User: Which surface does this minibinder cover on its target, a cadherin domain-containing protein from olive (Olea europaea subsp. europaea)?

Target, possibly one domain of the protein: MGLIHVCLLNGSQVSLVLIDRSCGYLRFVDTVMKEFSFDPAKVAVTMKYVLNSDLPPITIKSDENVLSYMVLKDMSHDPAKYPIRIEVTTADIEKQPIALSIDVQSNEHGFH

Starting binder, 64 residues: MIDEEEILKYLFWQLFKALSSVSDKKEKIKILYEFKKFAKKKNGPAYKVVISFIEDLIEQLESQ

This is the structural model for those sequences.
Amino acid sequence: MGLIHVCLLNGSQVSLVLIDRSCGYLRFVDTVMKEFSFDPAKVAVTMKYVLNSDLPPITIKSDENVLSYMVLKDMSHDPAKYPIRIEVTTADIEKQPIALSIDVQSNEHGFH
Amino acid sequence: MIDEEEILKYLFWQLFKALSSVSDKKEKIKILYEFKKFAKKKNGPAYKVVISFIEDLIEQLESQ
């Protein structure tokens, strides 16, 4: 099993990280959080990449999506493909979703 | 897992070959639905992964 070079884009920041081919979604997210010093208690990330100009961006949000990314990257034989754009949002915490629900739960402080 | 990754590579190769044969968004969506229908008749982890990938593409294309 091997390590794969993954290019991460956070605004104008570019970082190249090594990620295990068998990495699951949560470990992938943890790697991203550590690379950019994000506090997972305070933010959430969305990860997207573009295969080509004819298709819309693809989101990585599950173990299956990470596996798809790794396989597509292996098929390309190009270490520069496919940069992952990182989008950061403020996480509502102490709660829950909502409908998940409700939130992750939700309750007190306030803000959903 | 090597067998599942090779199956997944083949499925992506077939999918992108089919998608590249048309330029129109509506035709791409038709191809995605047909590929999904075919893949749902199969069993195995690779088919589940490609179905998830296809569903995300359909959602994105239909939201445009």

Expert: It covers a helical face of the target carrying L67, S68, V71, L72 and M75, and a neighbouring stretch of loop and strand around L51, P56 and I58. The binder's first helix lies mainly against the helical face, while its third reaches across to the loop and strand. All structures and outcomes here are computed rather than measured, so treat them as plausible estimates.

User: The starting design is our baseline, and any round that improves on the baseline replaces it. What does K9->Q + K28->E do?

Expert: Computed binding goes down sharply. In the binder's first helix, K9 rests against target V71 and M75 and forms a salt bridge with D74. K28, in the second helix, grazes target D54 and L55. The variant has no reliable pose. Losing the bridge or putting an acid near D54 could be responsible, but this round cannot separate them.

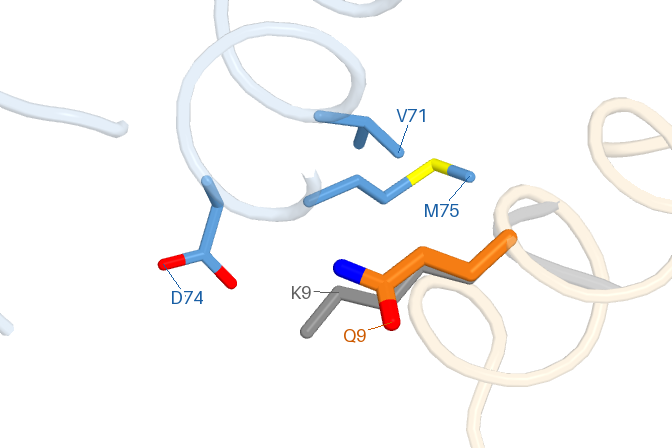
K9->Q, with the variant laid onto the earlier pose, shows the old side chain in gray, the new in orange, and target V71, D74 and M75 in blue. These views use one predicted model apiece and draw its polar contacts as dashes; only those that persist from model to model count as bonds in the text.

User: What about F53->A?

Expert: That swap is predicted to be very harmful. F53 extends from the third helix to target I58 and L72. Alanine's methyl group probably leaves a gap between these hydrophobic residues, and the binder can no longer be placed with confidence.

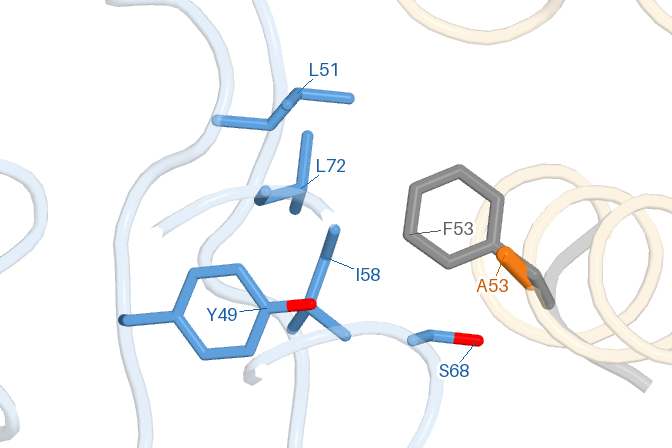
F53->A is shown with target Y49, L51, I58, S68 and L72.

User: And F12->L + V49->A?

Expert: Computed binding falls a long way. Binder F12 sits among target S68, V71, L72 and M75, while V49, in the third helix, meets target E64. Both swaps remove nonpolar bulk, but with no dependable pose, neither can be singled out.

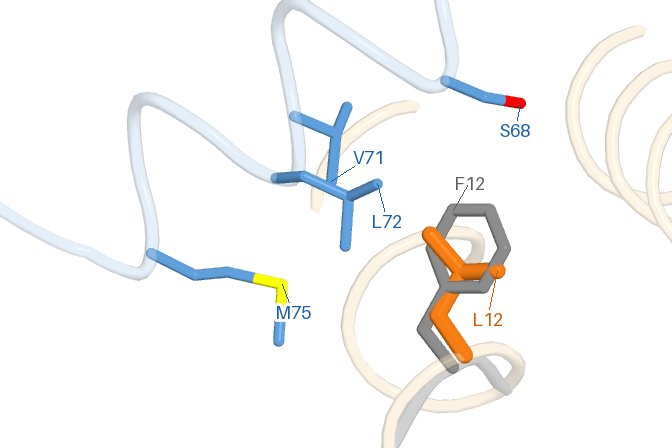
F12->L is shown against target S68, V71, L72 and M75.

User: How does L57->F fare?

Expert: It is predicted to do considerable harm. L57, in the third helix, lies against target P56. A rigid, larger ring may not fit beside that loop, though the variant's placement is too uncertain to tell.

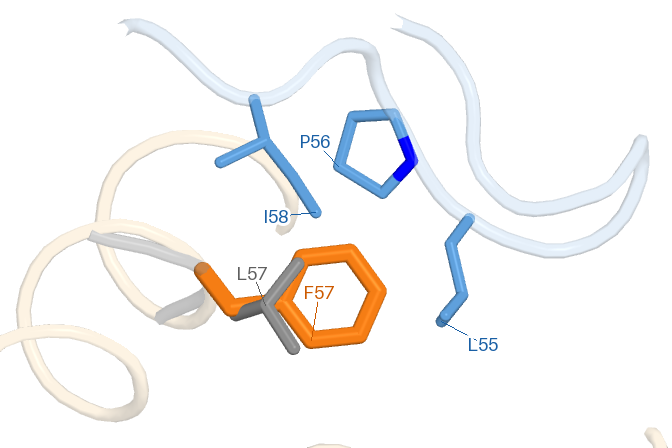
L57->F is laid onto the earlier pose beside target L55, P56 and I58.

User: What happens with Q60->G?

Expert: Computed binding goes up, and this becomes the baseline. Q60, late in the third helix, leans on target P56, whereas glycine only brushes it. The contacts do not explain the gain.

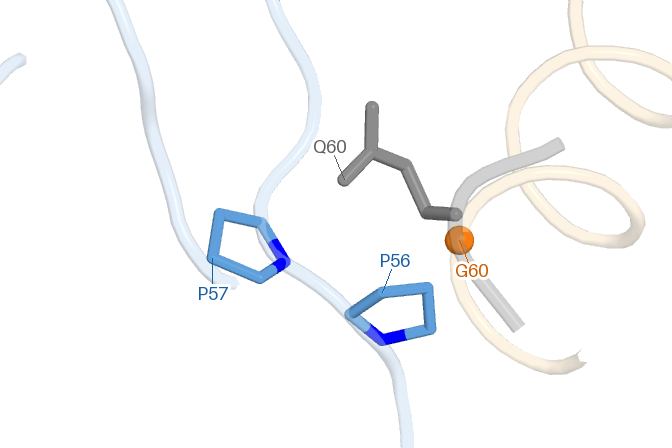
Q60->G appears beside target P56 and P57.

User: What about E5->D + F12->L?

Expert: The pair is predicted to be strongly harmful. In the first helix, E5 forms a salt bridge with target R21 and touches V71, and the shorter aspartate may not reach. Leucine may also fill less of F12's site on the target helix. No trustworthy pose emerges. F12->L has now featured in two steep drops, which casts suspicion on it without isolating it.

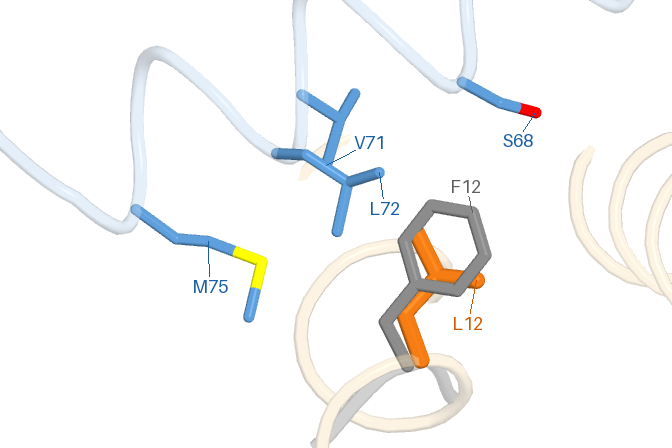
F12->L is drawn among target S68, V71, L72 and M75.

User: And W13->K + P45->R?

Expert: Together they are predicted to be helpful, so both join the baseline. W13, in the first helix, hardly reaches target M75, but lysine settles against it, presumably using its hydrocarbon stem. P45 has no lasting target contact, while arginine skims target D63 and L67. Replacing proline might also steady the third helix, but either swap could account for the gain.

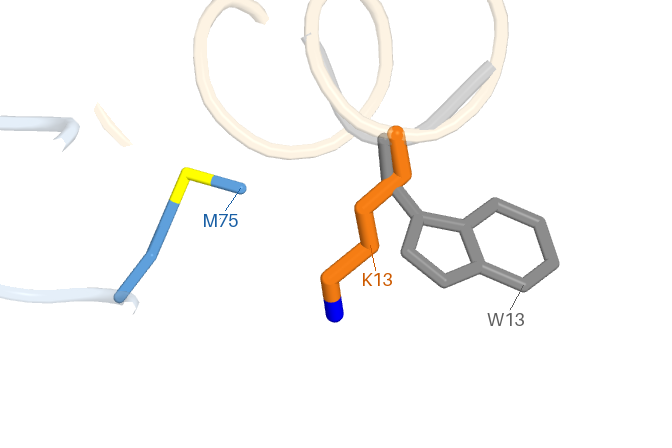
W13->K is shown next to target M75.

User: What does F12->Y do?

Expert: Computed binding goes down. Tyrosine keeps the ring's contacts with target S68, V71, L72 and M75 and adds a hydrogen bond to S68, but binder D56 loses its hydrogen bond to target N65. The new bond may not repay the cost of burying a hydroxyl in a mostly nonpolar site.

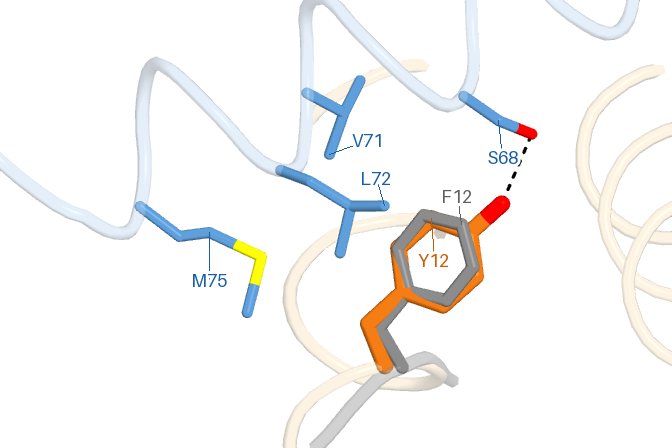
F12->Y faces target S68, V71, L72 and M75.

User: And F16->Y?

Expert: This is predicted to be harmful too. F16, in the first helix, nestles against target L51 and L72, whereas tyrosine merely grazes N52, suggesting that the hydroxyl suits that hydrophobic patch poorly. Elsewhere, binder S52 gains a hydrogen bond to target N65, but binder K9 loses its packing against V71 and D74.

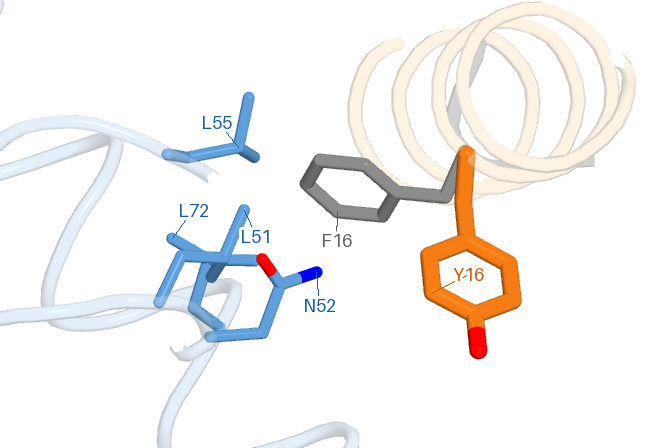
F16->Y is drawn with target L51, N52, L55 and L72.

User: How about K9->F?

Expert: Computed binding drops. Phenylalanine still touches target V71 and M75 and removes a positive charge near target R21, but it gives up the salt bridge to D74. Binder K13 also loses target M75, and binder V49 loses target S68. The bridge seems worth keeping, which fits the earlier round containing K9->Q.

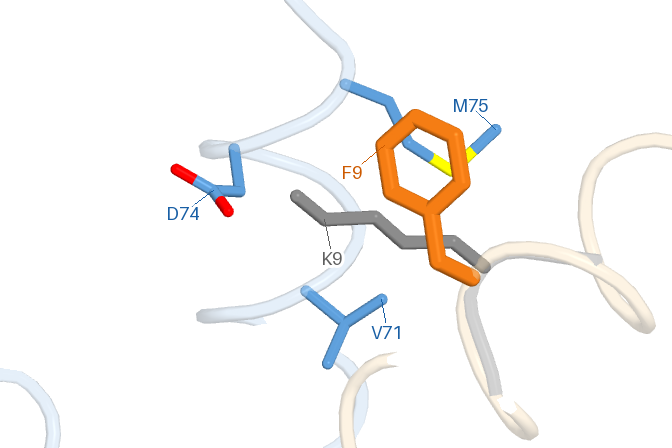
K9->F appears with target V71, D74 and M75.

User: What comes of F35->A + G60->K?

Expert: Computed binding rises, and both swaps enter the baseline. Position 35, in the second helix, has no steady target contact before or after. Where glycine only brushes target P56, K60 lies along it and hydrogen-bonds to T59 and the backbone of P57. Binder S52 gains a hydrogen bond to target N65, and binder D56 trades its links to target K61 and N65 for a hydrogen bond to the T59 backbone. Lysine's reach is a plausible explanation, although F35->A may contribute.

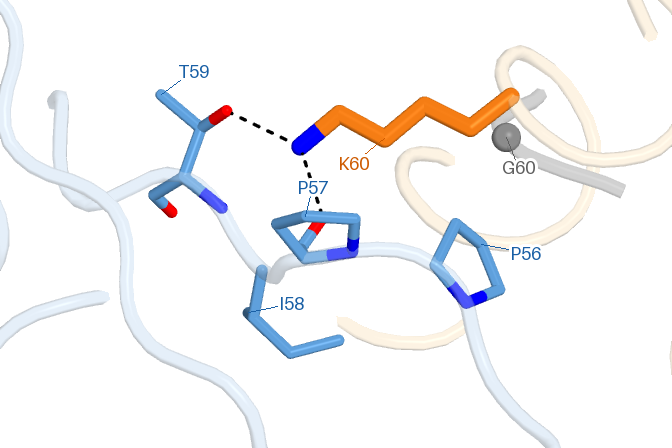
G60->K is shown alongside target P56, P57, I58 and T59.

User: What about V49->A by itself?

Expert: It is predicted to be helpful and is carried forward. Valine touches target E64 and S68, while alanine keeps only E64. Binder R45 now rests on target L67, and binder F53 loses target L72. A smaller side chain may let the helices settle differently. This points further toward F12->L as the problem in their earlier pairing, though the baseline has since changed.

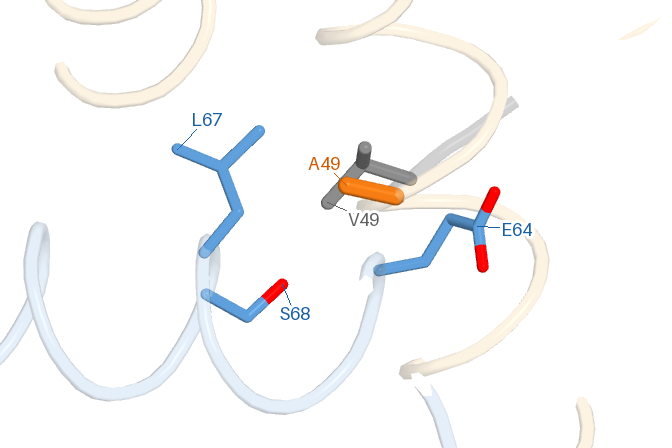
V49->A sits near target E64, L67 and S68.

User: And L8->N + S52->D?

Expert: Computed binding goes down steeply. L8, in the first helix, covers target L67 and V71, and binder S52 hydrogen-bonds to target N65. Asparagine brings a polar group to a greasy patch, and aspartate adds charge at a neutral contact. Either could explain why no reliable pose remains.

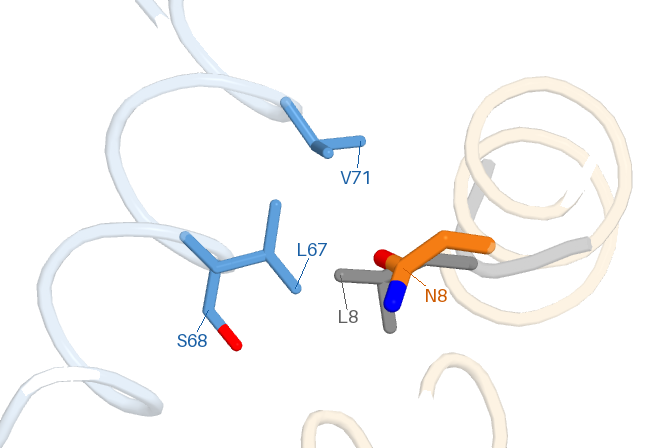
L8->N is drawn with target L67, S68 and V71.

User: What does K28->N do?

Expert: It is predicted to be very harmful. Lysine only skims target D54 and L55, and asparagine makes no steady contact. Attraction to D54 might matter, but such faint contacts do not explain so large a loss.

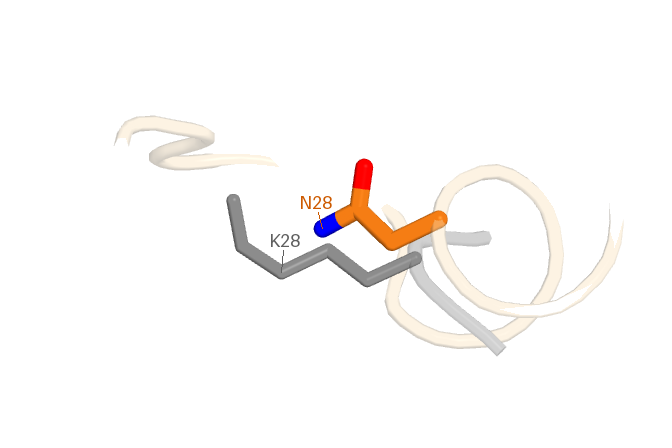
K28->N is shown with the old binder laid onto the new pose and no target residue near enough to draw.

User: How about K28->R + L61->V?

Expert: Computed binding goes down. Arginine turns the faint contact with target D54 into a salt bridge, and valine, in the third helix, touches target P56 as leucine does. The pose shifts, however, and the loss cannot be assigned to either swap. A new salt bridge does not guarantee a better prediction.

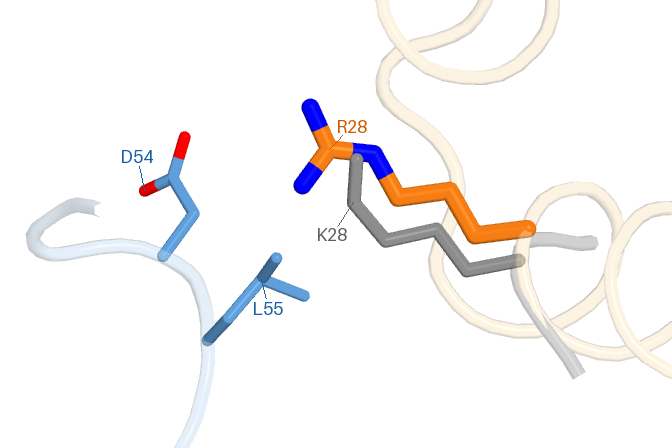
K28->R appears beside target D54 and L55.

User: What happens with F12->I?

Expert: The predicted harm is large. Isoleucine retains target L72 and M75 but loses S68 and V71. A branched side chain apparently cannot span this site as a flat ring does, consistent with both leucine rounds and the milder loss with tyrosine.

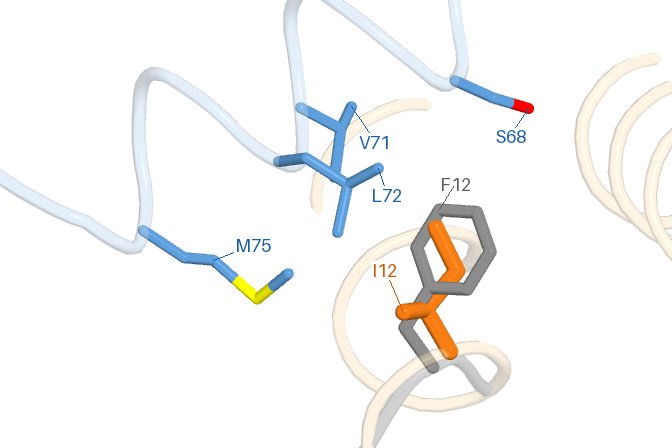
F12->I is shown among target S68, V71, L72 and M75.

User: And L57->W + Q64->Y?

Expert: Computed binding falls sharply. In this baseline, binder L57 fits against target L55, P56 and I58, while tryptophan reaches only L55. At the binder's tail, Q64 grazes target P56, and tyrosine has no lasting contact. Binder D56 and K60 both lose their hydrogen bonds to target T59. Excess bulk at 57 would agree with L57->F, although this round does not isolate it.

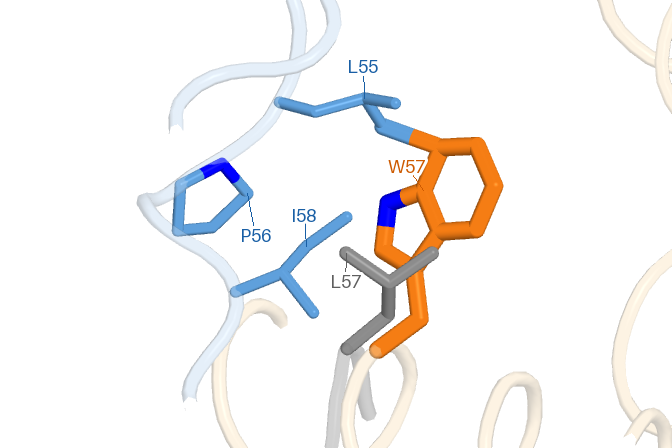
L57->W is drawn beside target L55, P56 and I58.

User: What about L8->F + F16->L?

Expert: This combination is predicted to be highly harmful. F8 adds target S68 to leucine's contacts with L67 and V71, while L16 keeps target L51 but loses L72. Binder A49 gains target L67, yet binder E5 leaves V71 and approaches the like-charged target D74. Crowding at 8 or reduced coverage at 16 could be responsible.

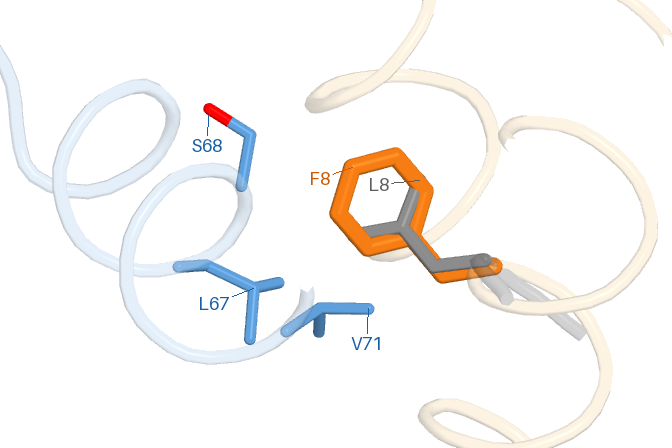
L8->F appears against target L67, S68 and V71.

User: Which design comes out best overall?

Expert: The baseline carrying W13->K + F35->A + P45->R + V49->A + Q60->K, with position 60 changed by way of glycine. Its computed binding is far above that of the start, and its interface is predicted with confidence.

Its sequence is: MIDEEEILKYLFKQLFKALSSVSDKKEKIKILYEAKKFAKKKNGRAYKAVISFIEDLIEKLESQ

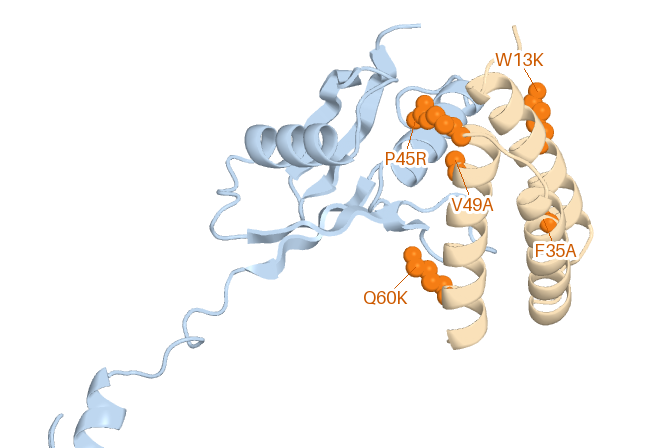
The whole final complex shows the target in pale blue and the binder in pale orange, with side chains that differ from the start as orange spheres.

User: So what does this target want from a binder?

Expert: The predictions favor a closely fitted hydrophobic centre. On the binder's first helix, that means leucine at 8 and phenylalanine at 12 against the target helix, with phenylalanine at 16 spanning target L51 and L72. On the third helix, it means phenylalanine at 53 and leucine at 57 against the loop and strand, and a small alanine at 49.

Around that centre, they favor polar side chains that reach a partner. Binder E5, K9 and K48 pair with target R21, D74 and E64, respectively. Binder S52 hydrogen-bonds to target N65, and binder D56 and K60 to target T59. The long chains of K13 and R45, introduced together, lie on target M75 and L67. Lysine is also preferred at binder position 28, for unclear reasons.

The predictions argue against adding hydroxyls to the binder's rings at 12 and 16, replacing the rings at 12 or 53 with smaller aliphatic groups, putting an aromatic at 57, or giving up the positive charge at 9 or 28.